A tyrosine on a target helix, beside a histidine-bearing loop, marked the site addressed by this 77-residue minibinder. The target was the photosynthetic reaction center cytochrome c subunit from an Acidobacteriota bacterium. All structures and binding effects described here were computed, and nothing was measured.

Target sequence: MRLALVSGLALLLGCSGSAPPPRTAAASAEPANTPTSVAPDATPTAPRAALLQNPNQEFNDRVATAIADRIAGRENEPAEQVFRNIQSLKGTAAGRLVRIMNMGYSRALGVSCYHCHVSHDYSSDDKRQKRAAREMIAMNKTINDRLRSLQNLEGKPEEKFVNCTTCHRGQVDPNAGLQ

Starting binder sequence: NDDDIAREVRKLRDALIRLARASRDRDGKSEIEELARLTVRYLIKQNVSDDLIEEFEKGIDDEFLEIGFVPDYGVKD

A model of the two together, with the target as the first chain:
């Protein structure tokens, strides 16, 4: 089904836990789109690895592991059956939701889990950033639905997607460093 | 001023960590976890900077996890 469309399942969620090939030239101001040029790296502005680094990643990995252990045996249940107050990711497997939060959202923004979540009360909506993330997730789904419907792009429609990293490039403000 | 606020938040963090350590082998874990949760809600309502709140939370969690306190990850049942 298209809702489970999921053929780009990673595409629908916009943030695969596995490293989808980000724009290979990801997340740098890439005004110099290198046409398939041969030789030297033509993108001197920022190394790709530095744009994807999250200084909070070790902390976030510990949290993700702790959550994975807590839900052991329920990883394949729909997230809304395992966690309280799930709104944006209903239908996603609970184990996949944890990977999306860790490798998709927090890494894309360069933040820790507590940028959005209240410690000791992850289901709380008290943080503005959590409420904003739901809005961003909804917007990203709309953008990707639109991308797949475009008629005049090269390549297969199911390969067209943007994710959180596409705009945020490891930073909360997607414009940081561009102006 | 912002330096004074940060100092008080860090004192509060350290006090909560001390209480958690004192309760490691005792009753009171759930009350201390609730206090941590309520403290975060209070800091948010007082418009303490997001970075300082996050520093508080990470500092508490590193210590709490080490001594066996597990955050409420929002898991049902």

In the starting model, the binder's third helix lay across that tyrosine, Tyr114, and target Phe59. Its second helix faced the target loop around His120, and its C-terminal tail ran past target Tyr122 and Arg84. Each variant added binder substitutions to the best design so far, the incumbent, and was compared with it.

R37W+E57K was predicted to destabilize the complex severely. Binder Arg37 had touched target His120 and Asp121, while binder Glu57 had hydrogen-bonded to target Ser119 and formed a salt bridge with target Lys127. Neither replacement held a lasting contact, and the binder docked differently. Placing a positive charge opposite Lys127 plausibly contributed.

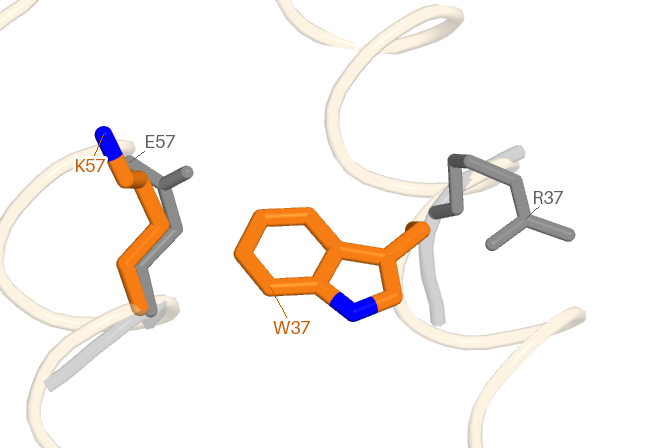
E57K and R37W, with the old binder laid onto the new pose, old side chains gray and new ones orange; no target residue (blue in the close-ups) is near enough to be drawn. In every panel, a dashed line is a polar contact in that particular model; the text follows the consensus of the predictions, so the two can differ.

E33L+I44A ranked worse. Binder position 33 gave up only a faint contact with target His120, but Ala44 could not reach target Lys127 as isoleucine had. The second helix also lost contacts with target Val118, Asp121 and Asp126, suggesting that it had loosened.

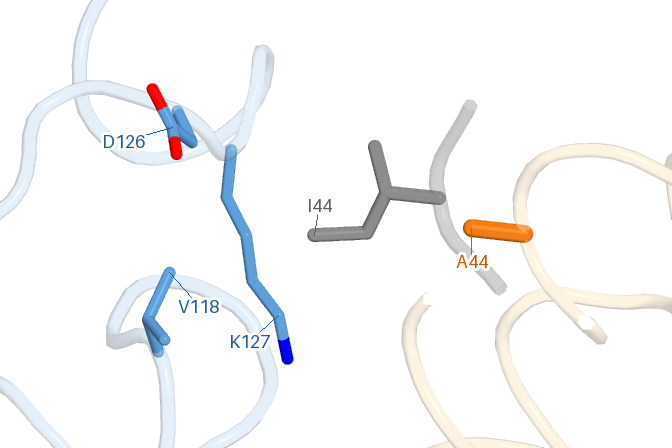
I44A with target Val118, Asp126 and Lys127.

E57N+D72A underperformed in silico, and the binder moved on the target. Its neutral Asn57 still hydrogen-bonded to the backbone of target Ser119 but lost the Lys127 salt bridge. In the tail, Ala72 gave up the salt bridge to target Arg84 and the backbone pairing with Tyr122. Either lost charge could have mattered.

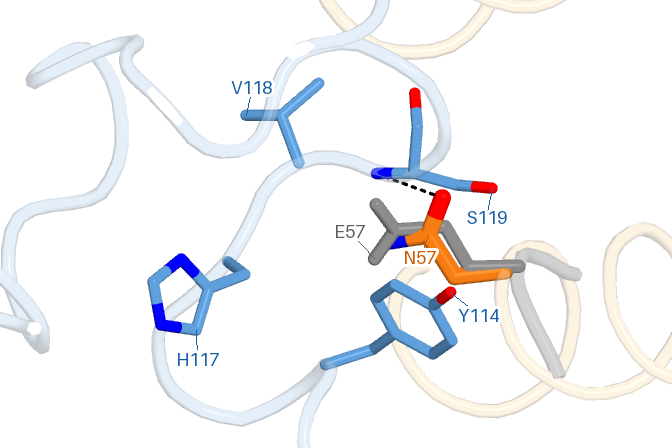
E57N with target Tyr114, His117, Val118 and Ser119, the old binder laid onto the new pose.

E66S+Y73F was predicted to bind better and became the incumbent. Binder Ser66 grazed target Arg62, where glutamate had made no lasting contact. Binder Phe73 kept the tyrosine's contacts with target Ala66, Ile67 and Tyr122 and added Arg70. A ring without a hydroxyl may have suited this largely nonpolar patch, although the two substitutions were not separated.

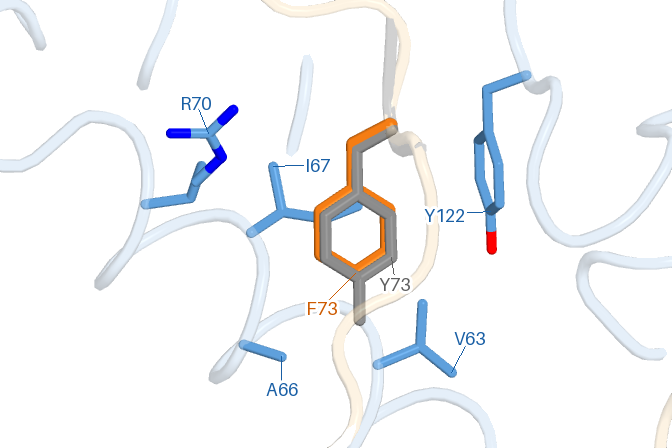
Y73F with target Val63, Ala66, Ile67, Arg70 and Tyr122.

E54D+E57W ranked far worse, with the binder displaced. Its shorter Asp54 lost target Ser112 and His115 and paired with Lys127 instead. Binder Trp57 lay against target Tyr114, Ser119 and His120 but lacked the glutamate's hydrogen bonds and salt bridge. Aromatic bulk apparently did not compensate for those polar contacts.

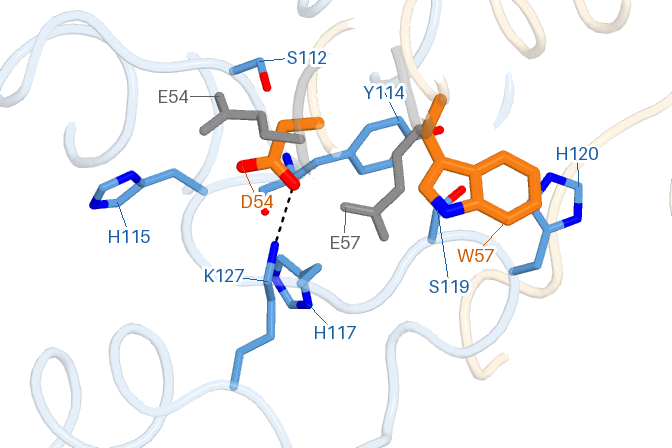
E57W and E54D with target Ser112, Tyr114, His115, His117, Ser119, His120 and Lys127.

F73Y+K76D was predicted to bind much more weakly. Restoring the binder's tyrosine removed its contact with target Arg70. Binder Asp76 kept the backbone hydrogen bonds to target Arg74 and Val82, but lost the lysine's bond to the Glu80 backbone and its packing against Val82 and Phe83. The long, positive side chain probably fitted this stretch better than a short acid.

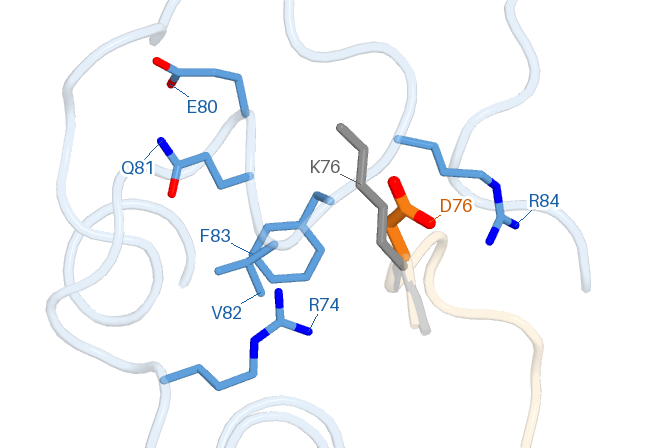
K76D with target Arg74, Glu80, Gln81, Val82, Phe83 and Arg84.

E31R+V40A outperformed the incumbent in silico and replaced it, carrying Ser66 and Phe73 forward. Binder position 31 stayed clear of the target. Binder Ala40 left target Val118 and only brushed Ser119, while binder Ile44 moved from target Lys127 to Val118 and binder Arg41 reached target His120. The smaller side chain may have let the helix resettle, though an effect of the charge reversal could not be excluded.

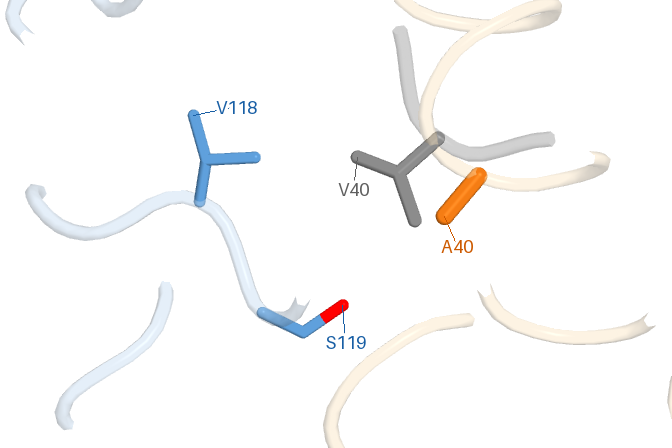
V40A with target Val118 and Ser119.

R41Y+I67R was predicted to bind far worse. Binder Tyr41 exchanged the arginine's contact with target His120 for packing against Val118, Asp121 and Asp126, with hydrogen bonds to Asp121 and Ser124. Binder position 67 stayed off the interface. The new contacts did not explain the decline, but removing a positive charge near target aspartates might have been costly.

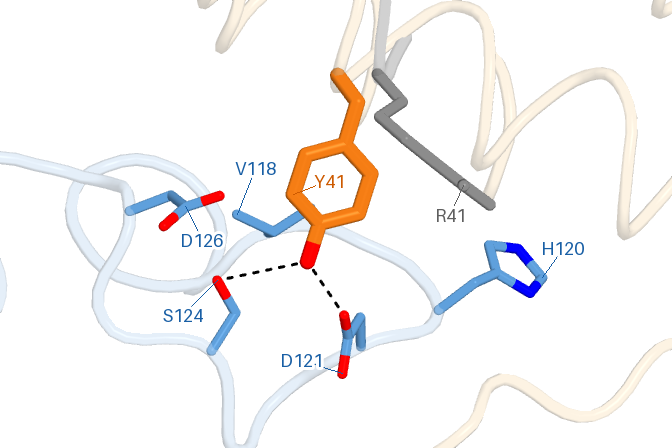
R41Y with target Val118, His120, Asp121, Ser124 and Asp126.

D4E+R41Y ranked below the incumbent. Binder Tyr41 again met target Val118 and hydrogen-bonded to Asp121. Because the change at binder position 4 was conservative and away from the interface, the tyrosine was the likelier cause.

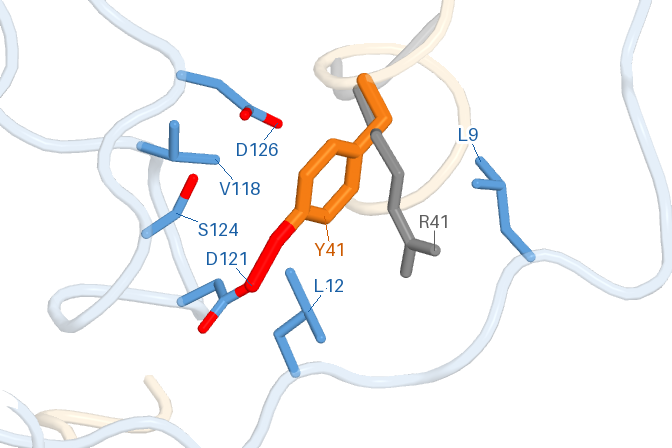
R41Y with target Leu9, Leu12, Val118, Asp121, Ser124 and Asp126, the old binder laid onto the new pose.

R41Y+D62Q was predicted to destabilize the complex. Binder Tyr41 sat much as before. On the third helix, Gln62 stayed against target Phe59 but lost the aspartate's salt bridge and backbone hydrogen bond to target Arg62. Each substitution thus removed a charge that complemented the nearby target surface.

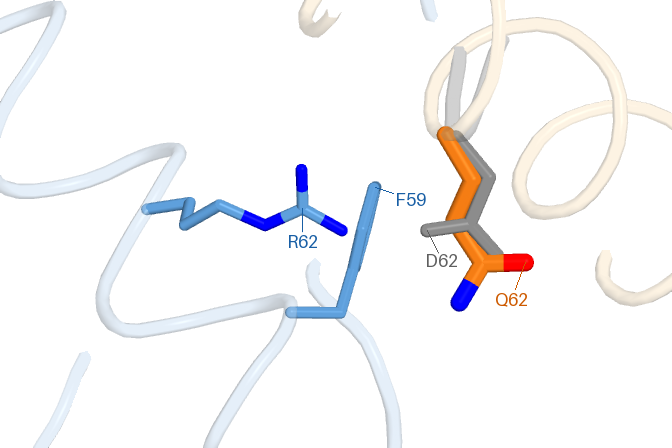
D62Q with target Phe59 and Arg62, the old binder laid onto the new pose.

L38K+R41Y underperformed badly in silico, and the binder's placement changed. Its Lys38 touched target Leu13, outside the main site, where leucine had held no contact. Binder Tyr41 again engaged target Val118 and Asp121. Its recurring poor showing with different partners suggested that arginine suited this position better.

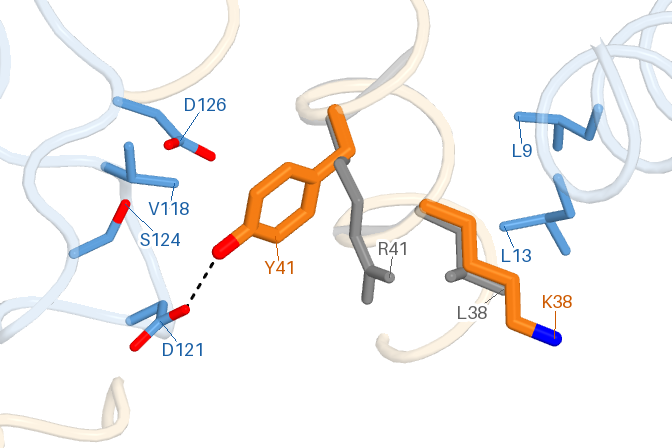
R41Y and L38K with target Leu9, Leu13, Val118, Asp121, Ser124 and Asp126, the old binder laid onto the new pose.

L12V+D62Q ranked about level with the incumbent and was not retained. Binder position 12 lay away from the target. Binder Gln62 lost the salt bridge to target Arg62 but kept the backbone hydrogen bond and the Phe59 contact. That bridge therefore seemed dispensable, which pointed to the tyrosine as the liability in R41Y+D62Q.

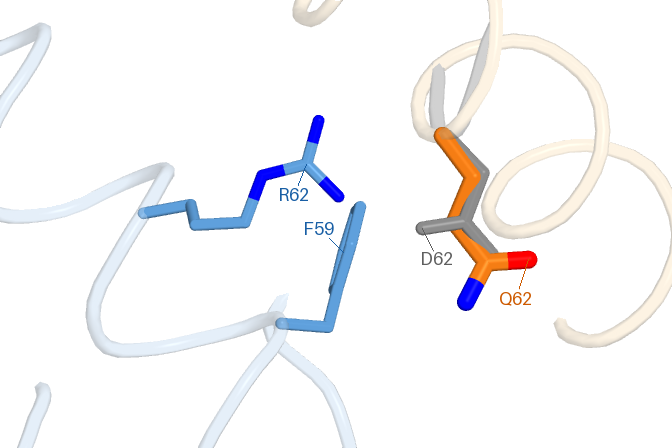
D62Q with target Phe59 and Arg62, the old binder laid onto the new pose.

E57M+K58R was predicted to destabilize the complex strongly. Binder Arg58 kept its charge and its contact with target Phe59, and hydrogen-bonded to Asn56. Binder Met57 still lay against target Tyr114 and Ser119, but without the hydrogen bonds or the Lys127 salt bridge. As with the other replacements of Glu57, loss of the carboxylate was a likely cause.

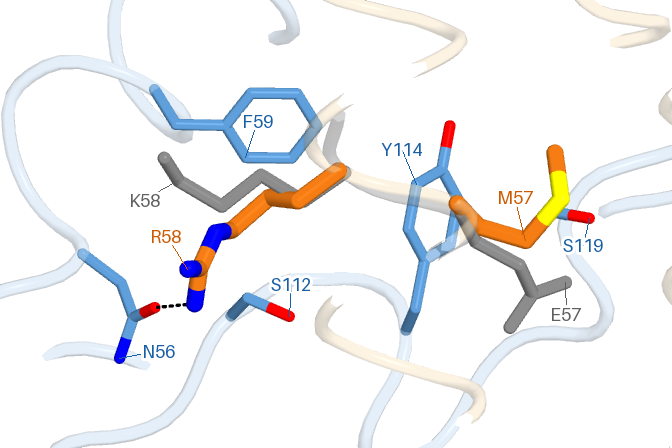
E57M and K58R with target Asn56, Phe59, Ser112, Tyr114 and Ser119.

L38K+T39A left predicted binding essentially unchanged, so the incumbent stood. Neither binder position held a contact before or after, and the salt bridge from binder Asp77 to target Arg70 disappeared at little apparent cost. Binder Lys38 thus appeared tolerable when Arg41 was kept.

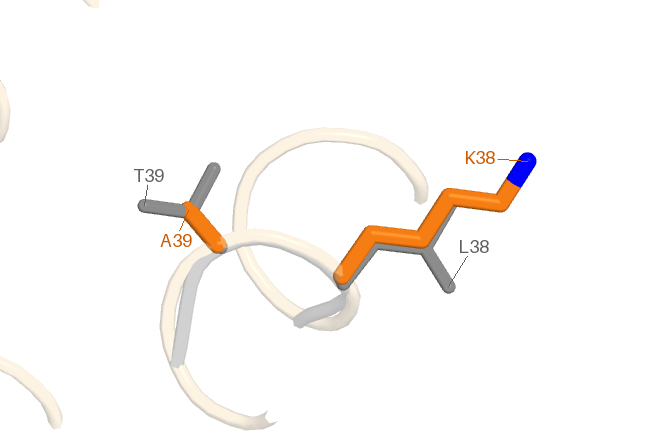
L38K and T39A, with no target residue near enough to be drawn.

E54D+D77E ranked much worse. Binder Asp54 kept a hydrogen bond to target Ser112 and a contact with Tyr114, but lost the glutamate's bonds to His115 and the Ser112 backbone. Binder Glu77 only skimmed target Arg70. Since that salt bridge had seemed expendable, the shorter reach at position 54 was the more probable cause.

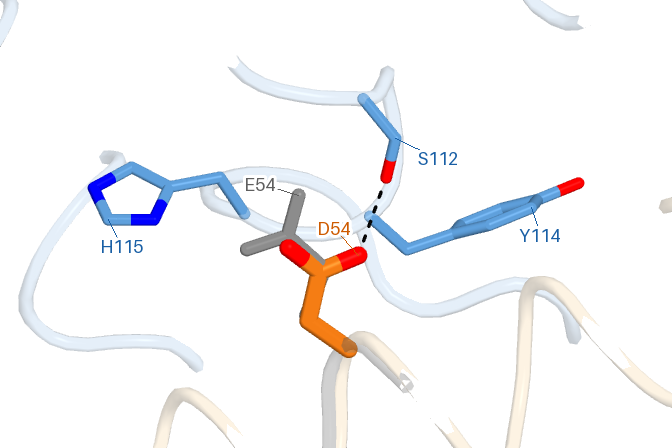
E54D with target Ser112, Tyr114 and His115.

The best design overall carried E31R+V40A+E66S+Y73F. It ranked far better than the starting binder, and its interface was predicted with confidence.

Final binder sequence: NDDDIAREVRKLRDALIRLARASRDRDGKSRIEELARLTARYLIKQNVSDDLIEEFEKGIDDEFLSIGFVPDFGVKD

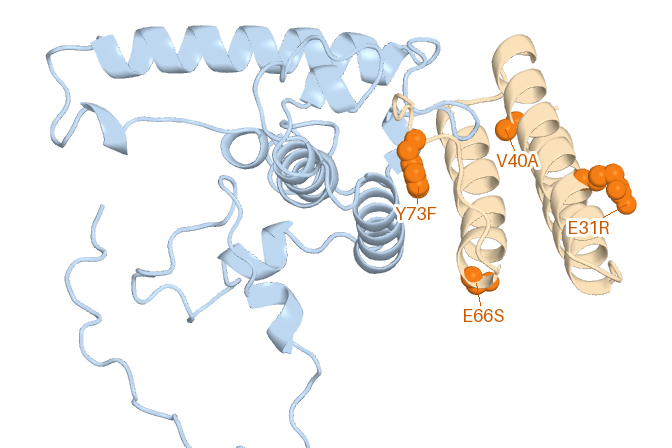
The final complex, with the target pale blue, the binder pale orange and side chains that differ from the start shown as orange spheres.

Although no substitution was tested alone, the predictions favored a binder anchored by glutamates on its third helix. Glu54 had the length to reach target Ser112 and His115, and Glu57 supplied a carboxylate for target Ser119 and Lys127. Binder Lys58, Asp61 and Leu65 covered target Phe59, with Asp61 also bonding to Tyr114. On the second helix, the models favored arginines at 37 and 41 beside target His120, a small residue at 40 and isoleucine at 44 against target Val118. In the tail, they favored Asp72 opposite target Arg84, phenylalanine at 73 on the patch around target Ile67, and lysine at 76 along target Glu80 to Phe83.

The predictions disfavored variants that shortened binder Glu54, removed the charge of Glu57, or introduced tyrosine at 41 or aspartate at 76. Extra contacts did not by themselves improve predicted binding, and the salt bridges to target Arg62 and Arg70 appeared optional.